# Editing a nanobody against dUTPase

The target is deoxyuridine 5'-triphosphate nucleotidohydrolase (dUTPase) from Pentapetalae.

Target sequence: MVSFFFFTIICYHCILRSAAETKVPARGKALVPTDLSIAIPEGTYARIAPRSGLAWKHSMDVGAGVIDADYRGPVGVILFNHSDVDFVVKVGDRIAQLIIEKIVTPDVLEVENLDSTVRGEGGFGSTGV

Starting nanobody, numbered sequentially along the chain: QLQLVESGGGLVQPGGSLRLSCEASGSIDGILLTAWYRQAPGKQRELVAWITDTDLTKYADSVKGRFTISRDNAKNTVYLQMNSLRPEDTAIYYCAALQVIGDRQYAHWGKGTPVTVSS

Co-folded model of the target and the binder:
């Protein structure tokens, strides 16, 4: 159900679990599907982050972890295996964290000087040589 | 950009069969998972089945044994074969895809194809 997927996880930090047995090849990558579909609130984004145990003990890394506020859909975890040994994810294994963070998205301004403040460039550029 | 177009819906009698198609076009690189969802009138949208780019599949309990999801990479198409249809399967069926570009995940949705199971 969309509403259950949308808000059944009422935390800004939760554990993602594998929905399928998945082999992550040595020096390779795999999509690990989850049973989650999510909707990300306005003013936030979601980040899929590695678990420290998998990162340290098994050399697992997470790719493609950015999920924007307008996202509505299934959630997958892309695992990269930086070791020489295949890693098998079992159904129900804790494979990543989902973190929802508040953000601001200001406009980008092109400027001539990064130090254009009240005190100007007095820190380094005004010393000349 | 990626576009998804569903087809194959229609009116069918109980016990009948339909095959839904979801054709992907445009920027199709990076599709890692394609799913079928459905939404009956007055109900919330629910997952029906998904298939990954490595042919892992999953089905909702209500359709297991009756529906089969498959894909044809040469046609960039994912199918949902629906057998032994019941009035409870009446819904608009939506195709959705999880696409990865760079460090971001994107969800894409088709506009849906209606399925009516009725005498």
């Amino acid at each position: 159900m969309v509403s259950f997927f949308f808000f059944t996880i009422i935390c800004y930090h939760c554990i993602l679990r594998s929905a399928a047995e998945t082999k992550v090849p040595a020096r390779g990558k795999a999509l690990v599907p989850t049973d989650l579909s999510i909707a990300i609130p306005e003013g936030t984004y979601a980040r899929i982050a590695p678990r420290s145990g998998l990162a340290w003990k098994h050399s697992m890394d997470v790719g493609a972890g950015v999920i924007d506020a307008d996202y509505r859909g299934p959630v997958g975890v892309i695992l990269f295996n930086h070791s020489d040994v295949d890693f098998v994810v079992k159904v129900g294994d804790r494979i990543a964290q989902l973190i929802i963070e508040k953000i601001v998205t200001p406009d980008v301004l092109e400027v001539e000087n990064l130090d254009s403040t009240v005190r100007g460039e007095g820190g380094f550029g005004s010393t000349g040589v | 950009q990626l576009q998804l177009v569903e087809s194959g819906g229609g009116l069918v009698q109980p016990g009948g069969s339909l095959r839904l198609s979801c054709e992907a076009s445009g920027s199709i690189d990076g599709i890692l998972l394609t799913a079928w969802y459905r939404q009956a009138p007055g109900k919330q949208r629910e997952l029906v089945a998904w298939i990954t780019d490595t042919d892992l599949t999953k089905y909702a309990d209500s359709v297991k044994g009756r529906f089969t999801i498959s894909r044809d990479n040469a046609k960039n198409t994912v199918y949902l074969q629906m057998n032994s249809l019941r009035p409870e399967d009446t819904a608009i069926y939506y195709c959705a895809a999880l696409q990865v570009i760079g460090d971001r995940q994107y969800a894409h949705w088709g506009k849906g194809t209606p399925v009516t199971v009725s005498s």

All structures here, and all verdicts on whether binding rises, falls or holds, are computed rather than measured.

1. How would binding shift if the binder took on p.Thr52Glu, p.Leu98Glu and p.Tyr106Phe? It is predicted to weaken greatly against the starting design, which serves as the reference until a mutant beats it. Originally, Thr52 in CDR2 rests on target Leu31 and Pro33. In CDR3, Leu98 meets target Pro74 and Val75, and Tyr106 grazes target Tyr71. The mutant cannot be placed reliably, perhaps because two carboxylates would face nonpolar surfaces.

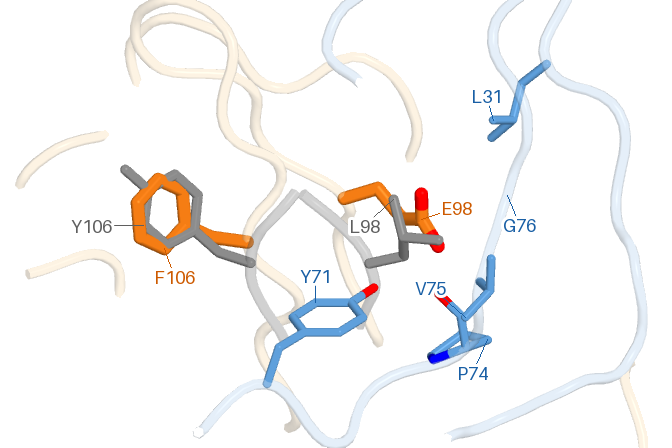
Edits p.Leu98Glu and p.Tyr106Phe near target Tyr71, Pro74 and Val75, with old side chains gray, new ones orange and target residues blue. These views use one predicted model apiece and draw its polar contacts as dashes; some don't hold up in repeat predictions, and the text doesn't count them.

2. Could p.Leu32Asp and p.Gln105Arg give the binder a tighter hold? No, the modelled hold is far looser. Leu32 in CDR1 normally lies against target Leu31 and Ile78, while Gln105 in CDR3 hydrogen-bonds to the target backbone at Ala64, Val66 and Gly76. No dependable complex emerges, and either new charge may be hard to bury.

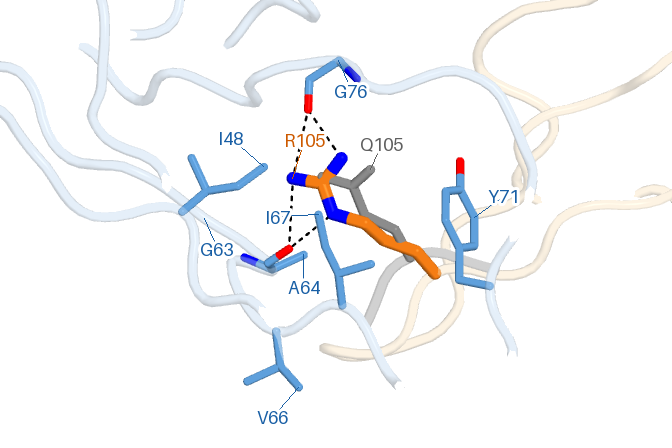
Edit p.Gln105Arg among target Ala64, Val66, Ile67 and Gly76.

3. How should the mutant with p.Thr52Tyr and p.Lys58Thr rank in binding? Far below the reference, by prediction. The binder gives up the framework lysine that forms a salt bridge with target Asp35, and tyrosine may crowd Thr52's place beside target Leu31 and Pro33. The mutant's own contacts are uncertain.

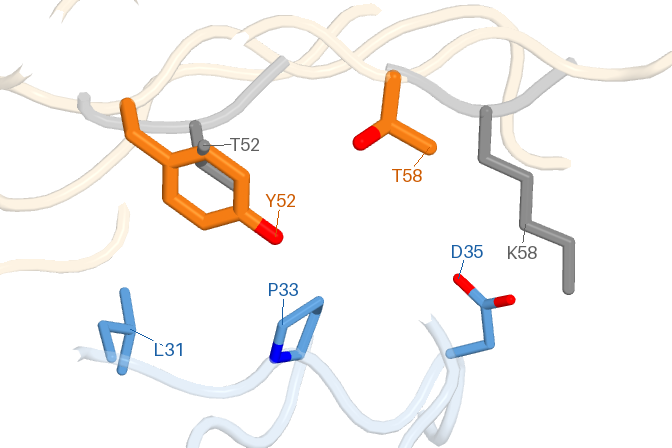
Edits p.Thr52Tyr and p.Lys58Thr beside target Leu31, Pro33 and Asp35.

4. Does binding rise after p.Trp50Tyr, p.Lys58His and p.Asp103Leu? No, it is expected to fall. In the reference, Trp50 in CDR2 covers target Pro33, and Asp103 in CDR3 pairs its backbone with target Gly65 and Val66. The mutant has no convincing bound arrangement. Histidine, being mostly uncharged, is probably a poor substitute for lysine opposite target Asp35, though the three effects cannot be separated.

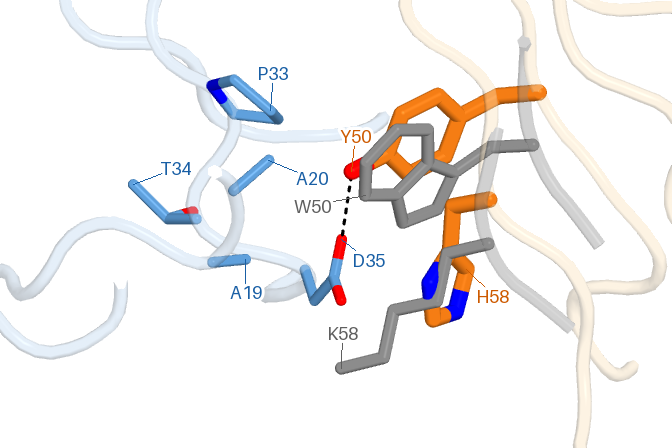
Edits p.Trp50Tyr and p.Lys58His near target Ala20, Pro33 and Asp35.

5. What verdict describes the predicted effect of p.Ala107Phe on binding? Improvement. Ala107 in CDR3 reaches only target Tyr71, whereas phenylalanine also covers Gly73 and Pro74, suggesting that the ring fills unused space along this target loop. Elsewhere, binder Trp50 gains a hydrogen bond to target Asp35, and binder Leu56 and Gln105 pick up target Thr22 and Tyr71, respectively. The gain comes despite binder Leu33 leaving target Pro74 and binder Trp109 leaving target Arg72. This mutant becomes the reference.

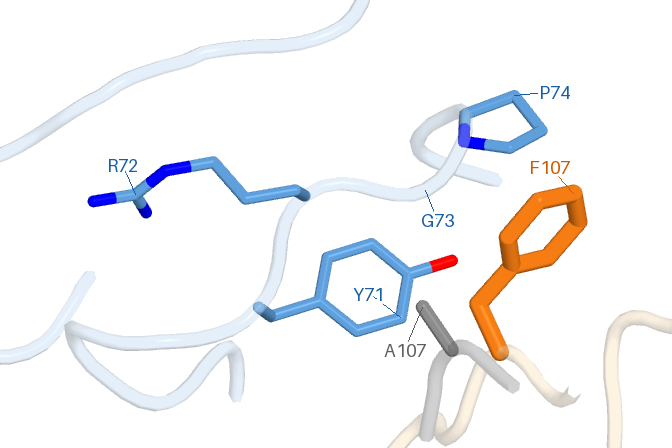
Edit p.Ala107Phe beside target Tyr71, Gly73 and Pro74.

6. The mutant with p.Lys58Pro and p.Asp103Lys beats the reference: agree or disagree? Disagree; it is predicted to bind worse. Binder Lys103 keeps the backbone bonds to target Gly65 and Val66. Binder Pro58 touches target Ala20, but target Asp35 loses both its salt bridge and its hydrogen bond from binder Trp50, which plausibly explains the decline.

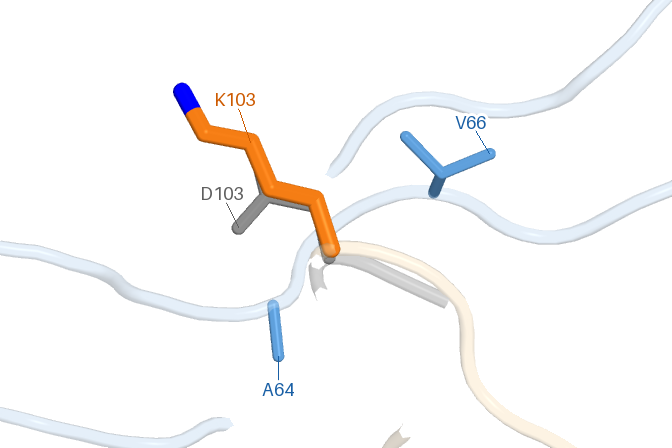
Edit p.Asp103Lys near target Ala64 and Val66.

7. How would binding shift with p.Leu32Asn, p.Leu98Phe and p.Phe107Leu? It is expected to weaken sharply. The binder puts a polar amide where Leu32 meets target Leu31 and Ile78, enlarges a residue that now only skims target Tyr71, Pro74 and Gly76, and loses its ring at 107. With no trustworthy model of the complex, any of these could be responsible.

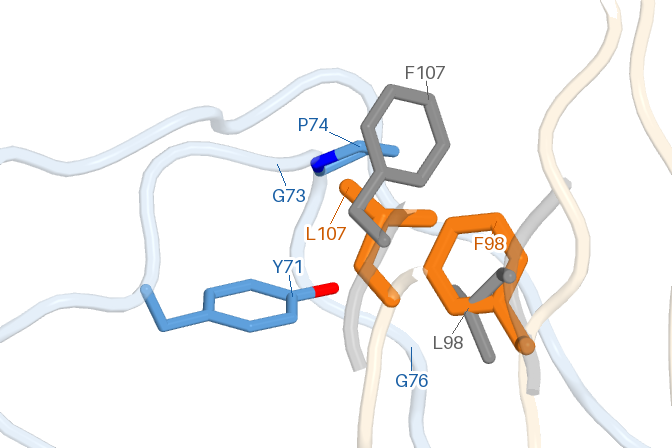
Edits p.Phe107Leu and p.Leu98Phe near target Tyr71, Pro74 and Gly76.

8. Could p.Leu33Met and p.Leu98Met tighten the hold? Yes, the computed hold is tighter. The two binder positions trade partners: 33 in CDR1 moves from target Leu31 to Pro74, while 98 goes from glancing contacts around target Pro74 to packing against Leu31. Flexible, unbranched methionine may fit this nonpolar surface better than leucine. Neither edit can be credited alone, and both enter the reference.

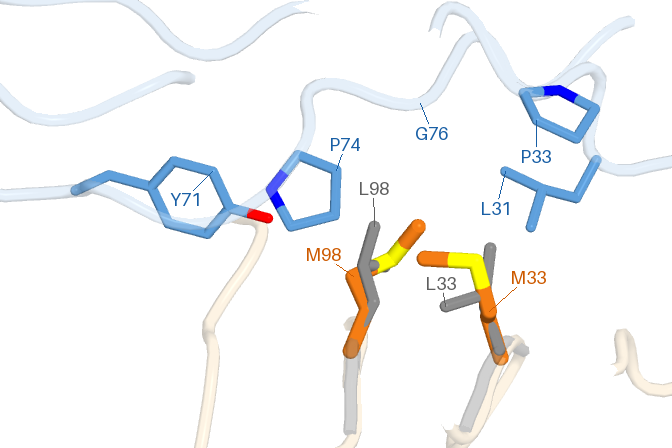
Edits p.Leu98Met and p.Leu33Met near target Leu31 and Pro74.

9. Where should the mutant with p.Trp50Phe, p.Thr52Ile and p.Lys58Tyr rank? Far below the reference in predicted binding. The binder's Phe50 and Ile52 still meet target Pro33 and Leu31, respectively, but phenylalanine cannot hydrogen-bond to target Asp35, and binder Tyr58 finds no lasting partner. Losing both polar links to Asp35 is a likely cause, and binder Leu32 also slips off target Leu31.

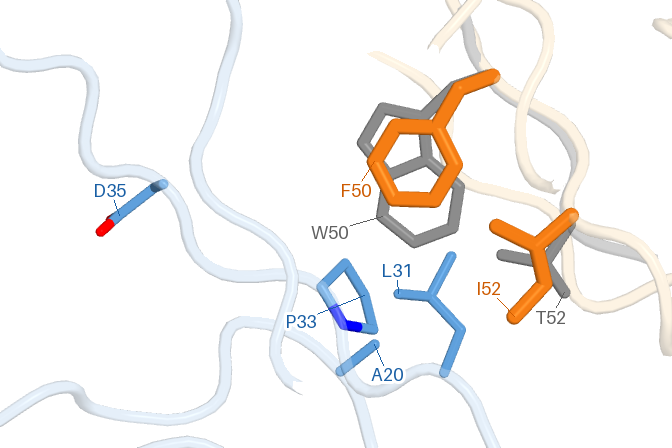
Edits p.Trp50Phe and p.Thr52Ile beside target Leu31, Pro33 and Asp35.

10. Does binding rise after p.Leu56Phe and p.Arg104Tyr? No, it is predicted to fall steeply. In the reference, Leu56 in CDR2 leans on target Thr22, and Arg104 in CDR3 lies along target Val66 and forms a salt bridge with Asp68. The mutant's placement is unresolved, but the missing charge or the added bulk at 56 could account for the fall.

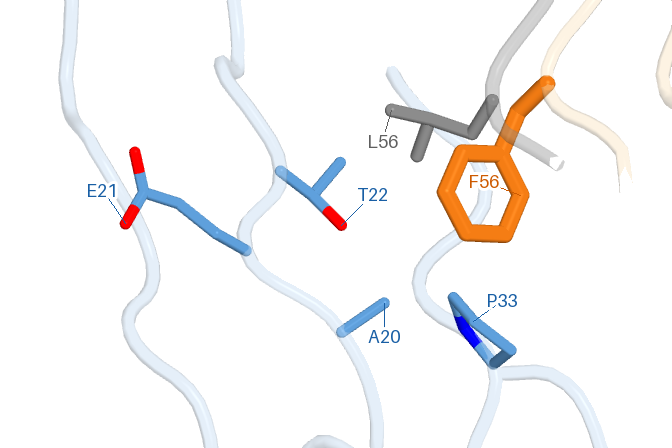
Edit p.Leu56Phe near target Ala20, Thr22 and Pro33.

11. What effect on binding is expected from p.Leu56Ile? None. Isoleucine touches target Thr22 as leucine does, so this contact seems to accept either branching pattern. The reference keeps Leu56.

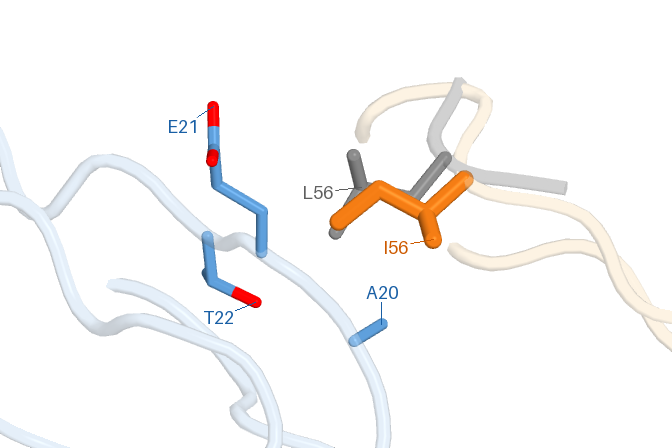
Edit p.Leu56Ile beside target Ala20, Glu21 and Thr22.

12. The mutant with p.Trp50Ser and p.Asp103Met is a better binder: agree or disagree? Disagree; its modelled binding is worse. Serine appears too short to reach Trp50's partners, target Pro33 and Asp35. Binder Met103 preserves the backbone pairing with target Gly65 and Val66, making position 50 the likelier cause.

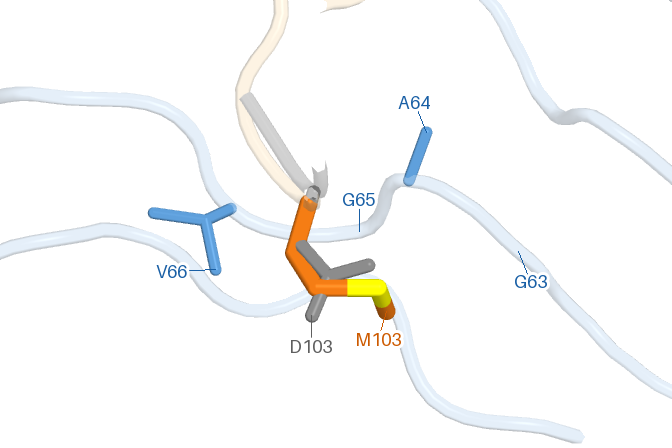
Edit p.Asp103Met near target Ala64, Gly65 and Val66.

13. How would binding respond to p.Lys58Met and p.Asp103Arg? It is predicted to weaken. Binder Arg103 retains the backbone bonds, but methionine, long like lysine yet uncharged, does not engage target Asp35. Binder Trp50 also loses its bond to that aspartate, and binder Leu32 parts from target Leu31. The charge at 58 seems to matter more than the length.

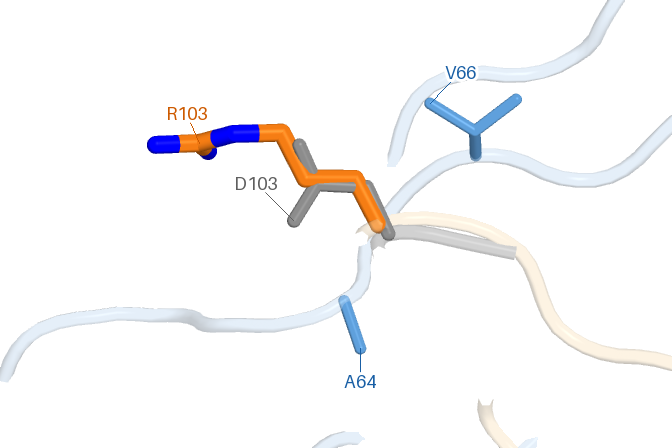
Edit p.Asp103Arg near target Ala64 and Val66.

14. Could p.Trp50Lys give a tighter hold? No, the predicted hold is looser. The lysine forms a salt bridge with target Asp35 but lacks tryptophan's packing against target Pro33, and binder Leu56 loses target Thr22. An extra charge pair apparently cannot make up for the broad ring.

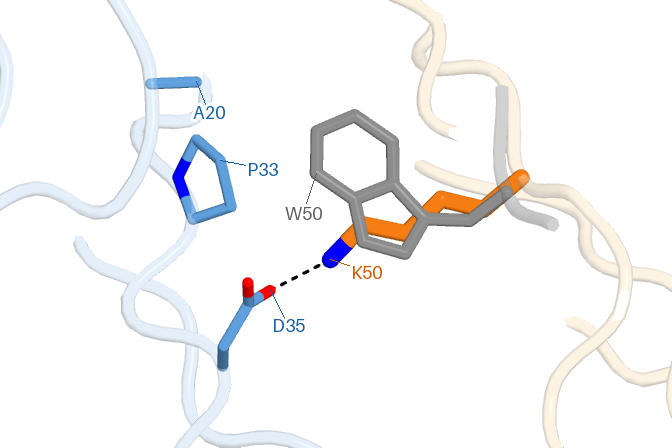
Edit p.Trp50Lys beside target Pro33 and Asp35.

15. How should the p.Lys58Thr mutant rank? Below the reference in computed binding. Lysine's packing and salt bridge with target Asp35 disappear, and threonine makes no stable contact in their place. Because the edit comes alone, it is the clearest evidence for the value of binder Lys58.

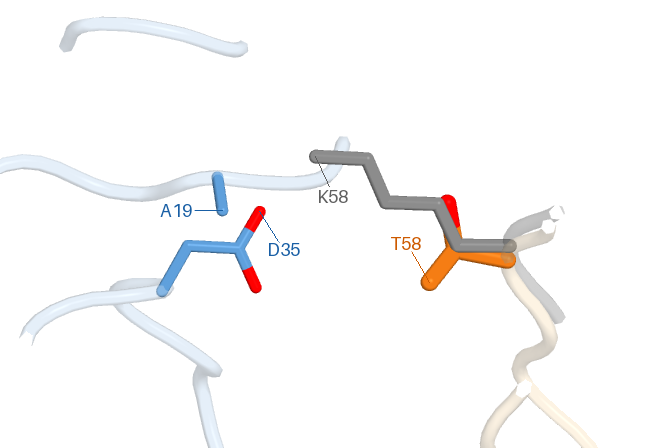
Edit p.Lys58Thr near target Ala19 and Asp35.

16. Does binding rise after p.Ile28Thr, p.Leu56Ile and p.Phe107Trp? Yes, it is predicted to rise. Binder Trp107 covers target Tyr71, Gly73 and Pro74 as phenylalanine does, while binder Met98 gains target Pro74 and Gly76. Position 28 in CDR1 has no persistent target contact before or after, and Ile56, neutral on its own, stays on target Thr22. The larger ring is thus a plausible contributor, although no mutant isolates it. All three edits are kept.

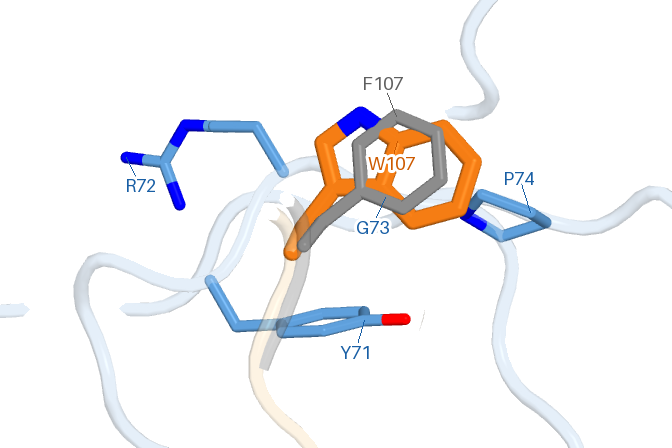
Edit p.Phe107Trp beside target Tyr71, Gly73 and Pro74.

Mutant 16 is the best design overall, with a confidently modelled interface and far better predicted binding than the start. It carries p.Ile28Thr, p.Leu33Met, p.Leu56Ile, p.Leu98Met and p.Ala107Trp.

Final sequence: QLQLVESGGGLVQPGGSLRLSCEASGSTDGILMTAWYRQAPGKQRELVAWITDTDITKYADSVKGRFTISRDNAKNTVYLQMNSLRPEDTAIYYCAAMQVIGDRQYWHWGKGTPVTVSS

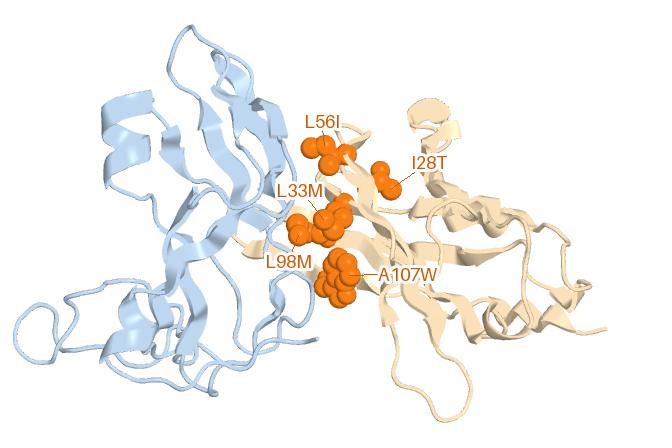
The whole final complex, with the target pale blue, the binder pale orange and side chains that differ from the start as orange spheres.

The predictions favor a binder that covers this target's nonpolar surfaces. That means a large aromatic at 107 over target Tyr71, Gly73 and Pro74, methionines together at 33 and 98 around target Leu31 and Pro74, and leucine at 32 against target Leu31 and Ile78. Either leucine or isoleucine serves at 56.

They also favor keeping the polar anchors. Binder Trp50 and Lys58 both engage target Asp35, and the tryptophan covers target Pro33 as well. Binder residues 103 and 105 bond to the target backbone around Val66, while binder Arg104 pairs with target Asp68. The backbone bonds at 103 survive several side chains, although no mutant edited there improves.

The predictions argue most clearly against replacing Trp50 or Lys58. More tentatively, since these edits come only in combinations, they discourage polar residues at 32, acids at 52 and 98, added bulk at 52, and the loss of Arg104 or Gln105.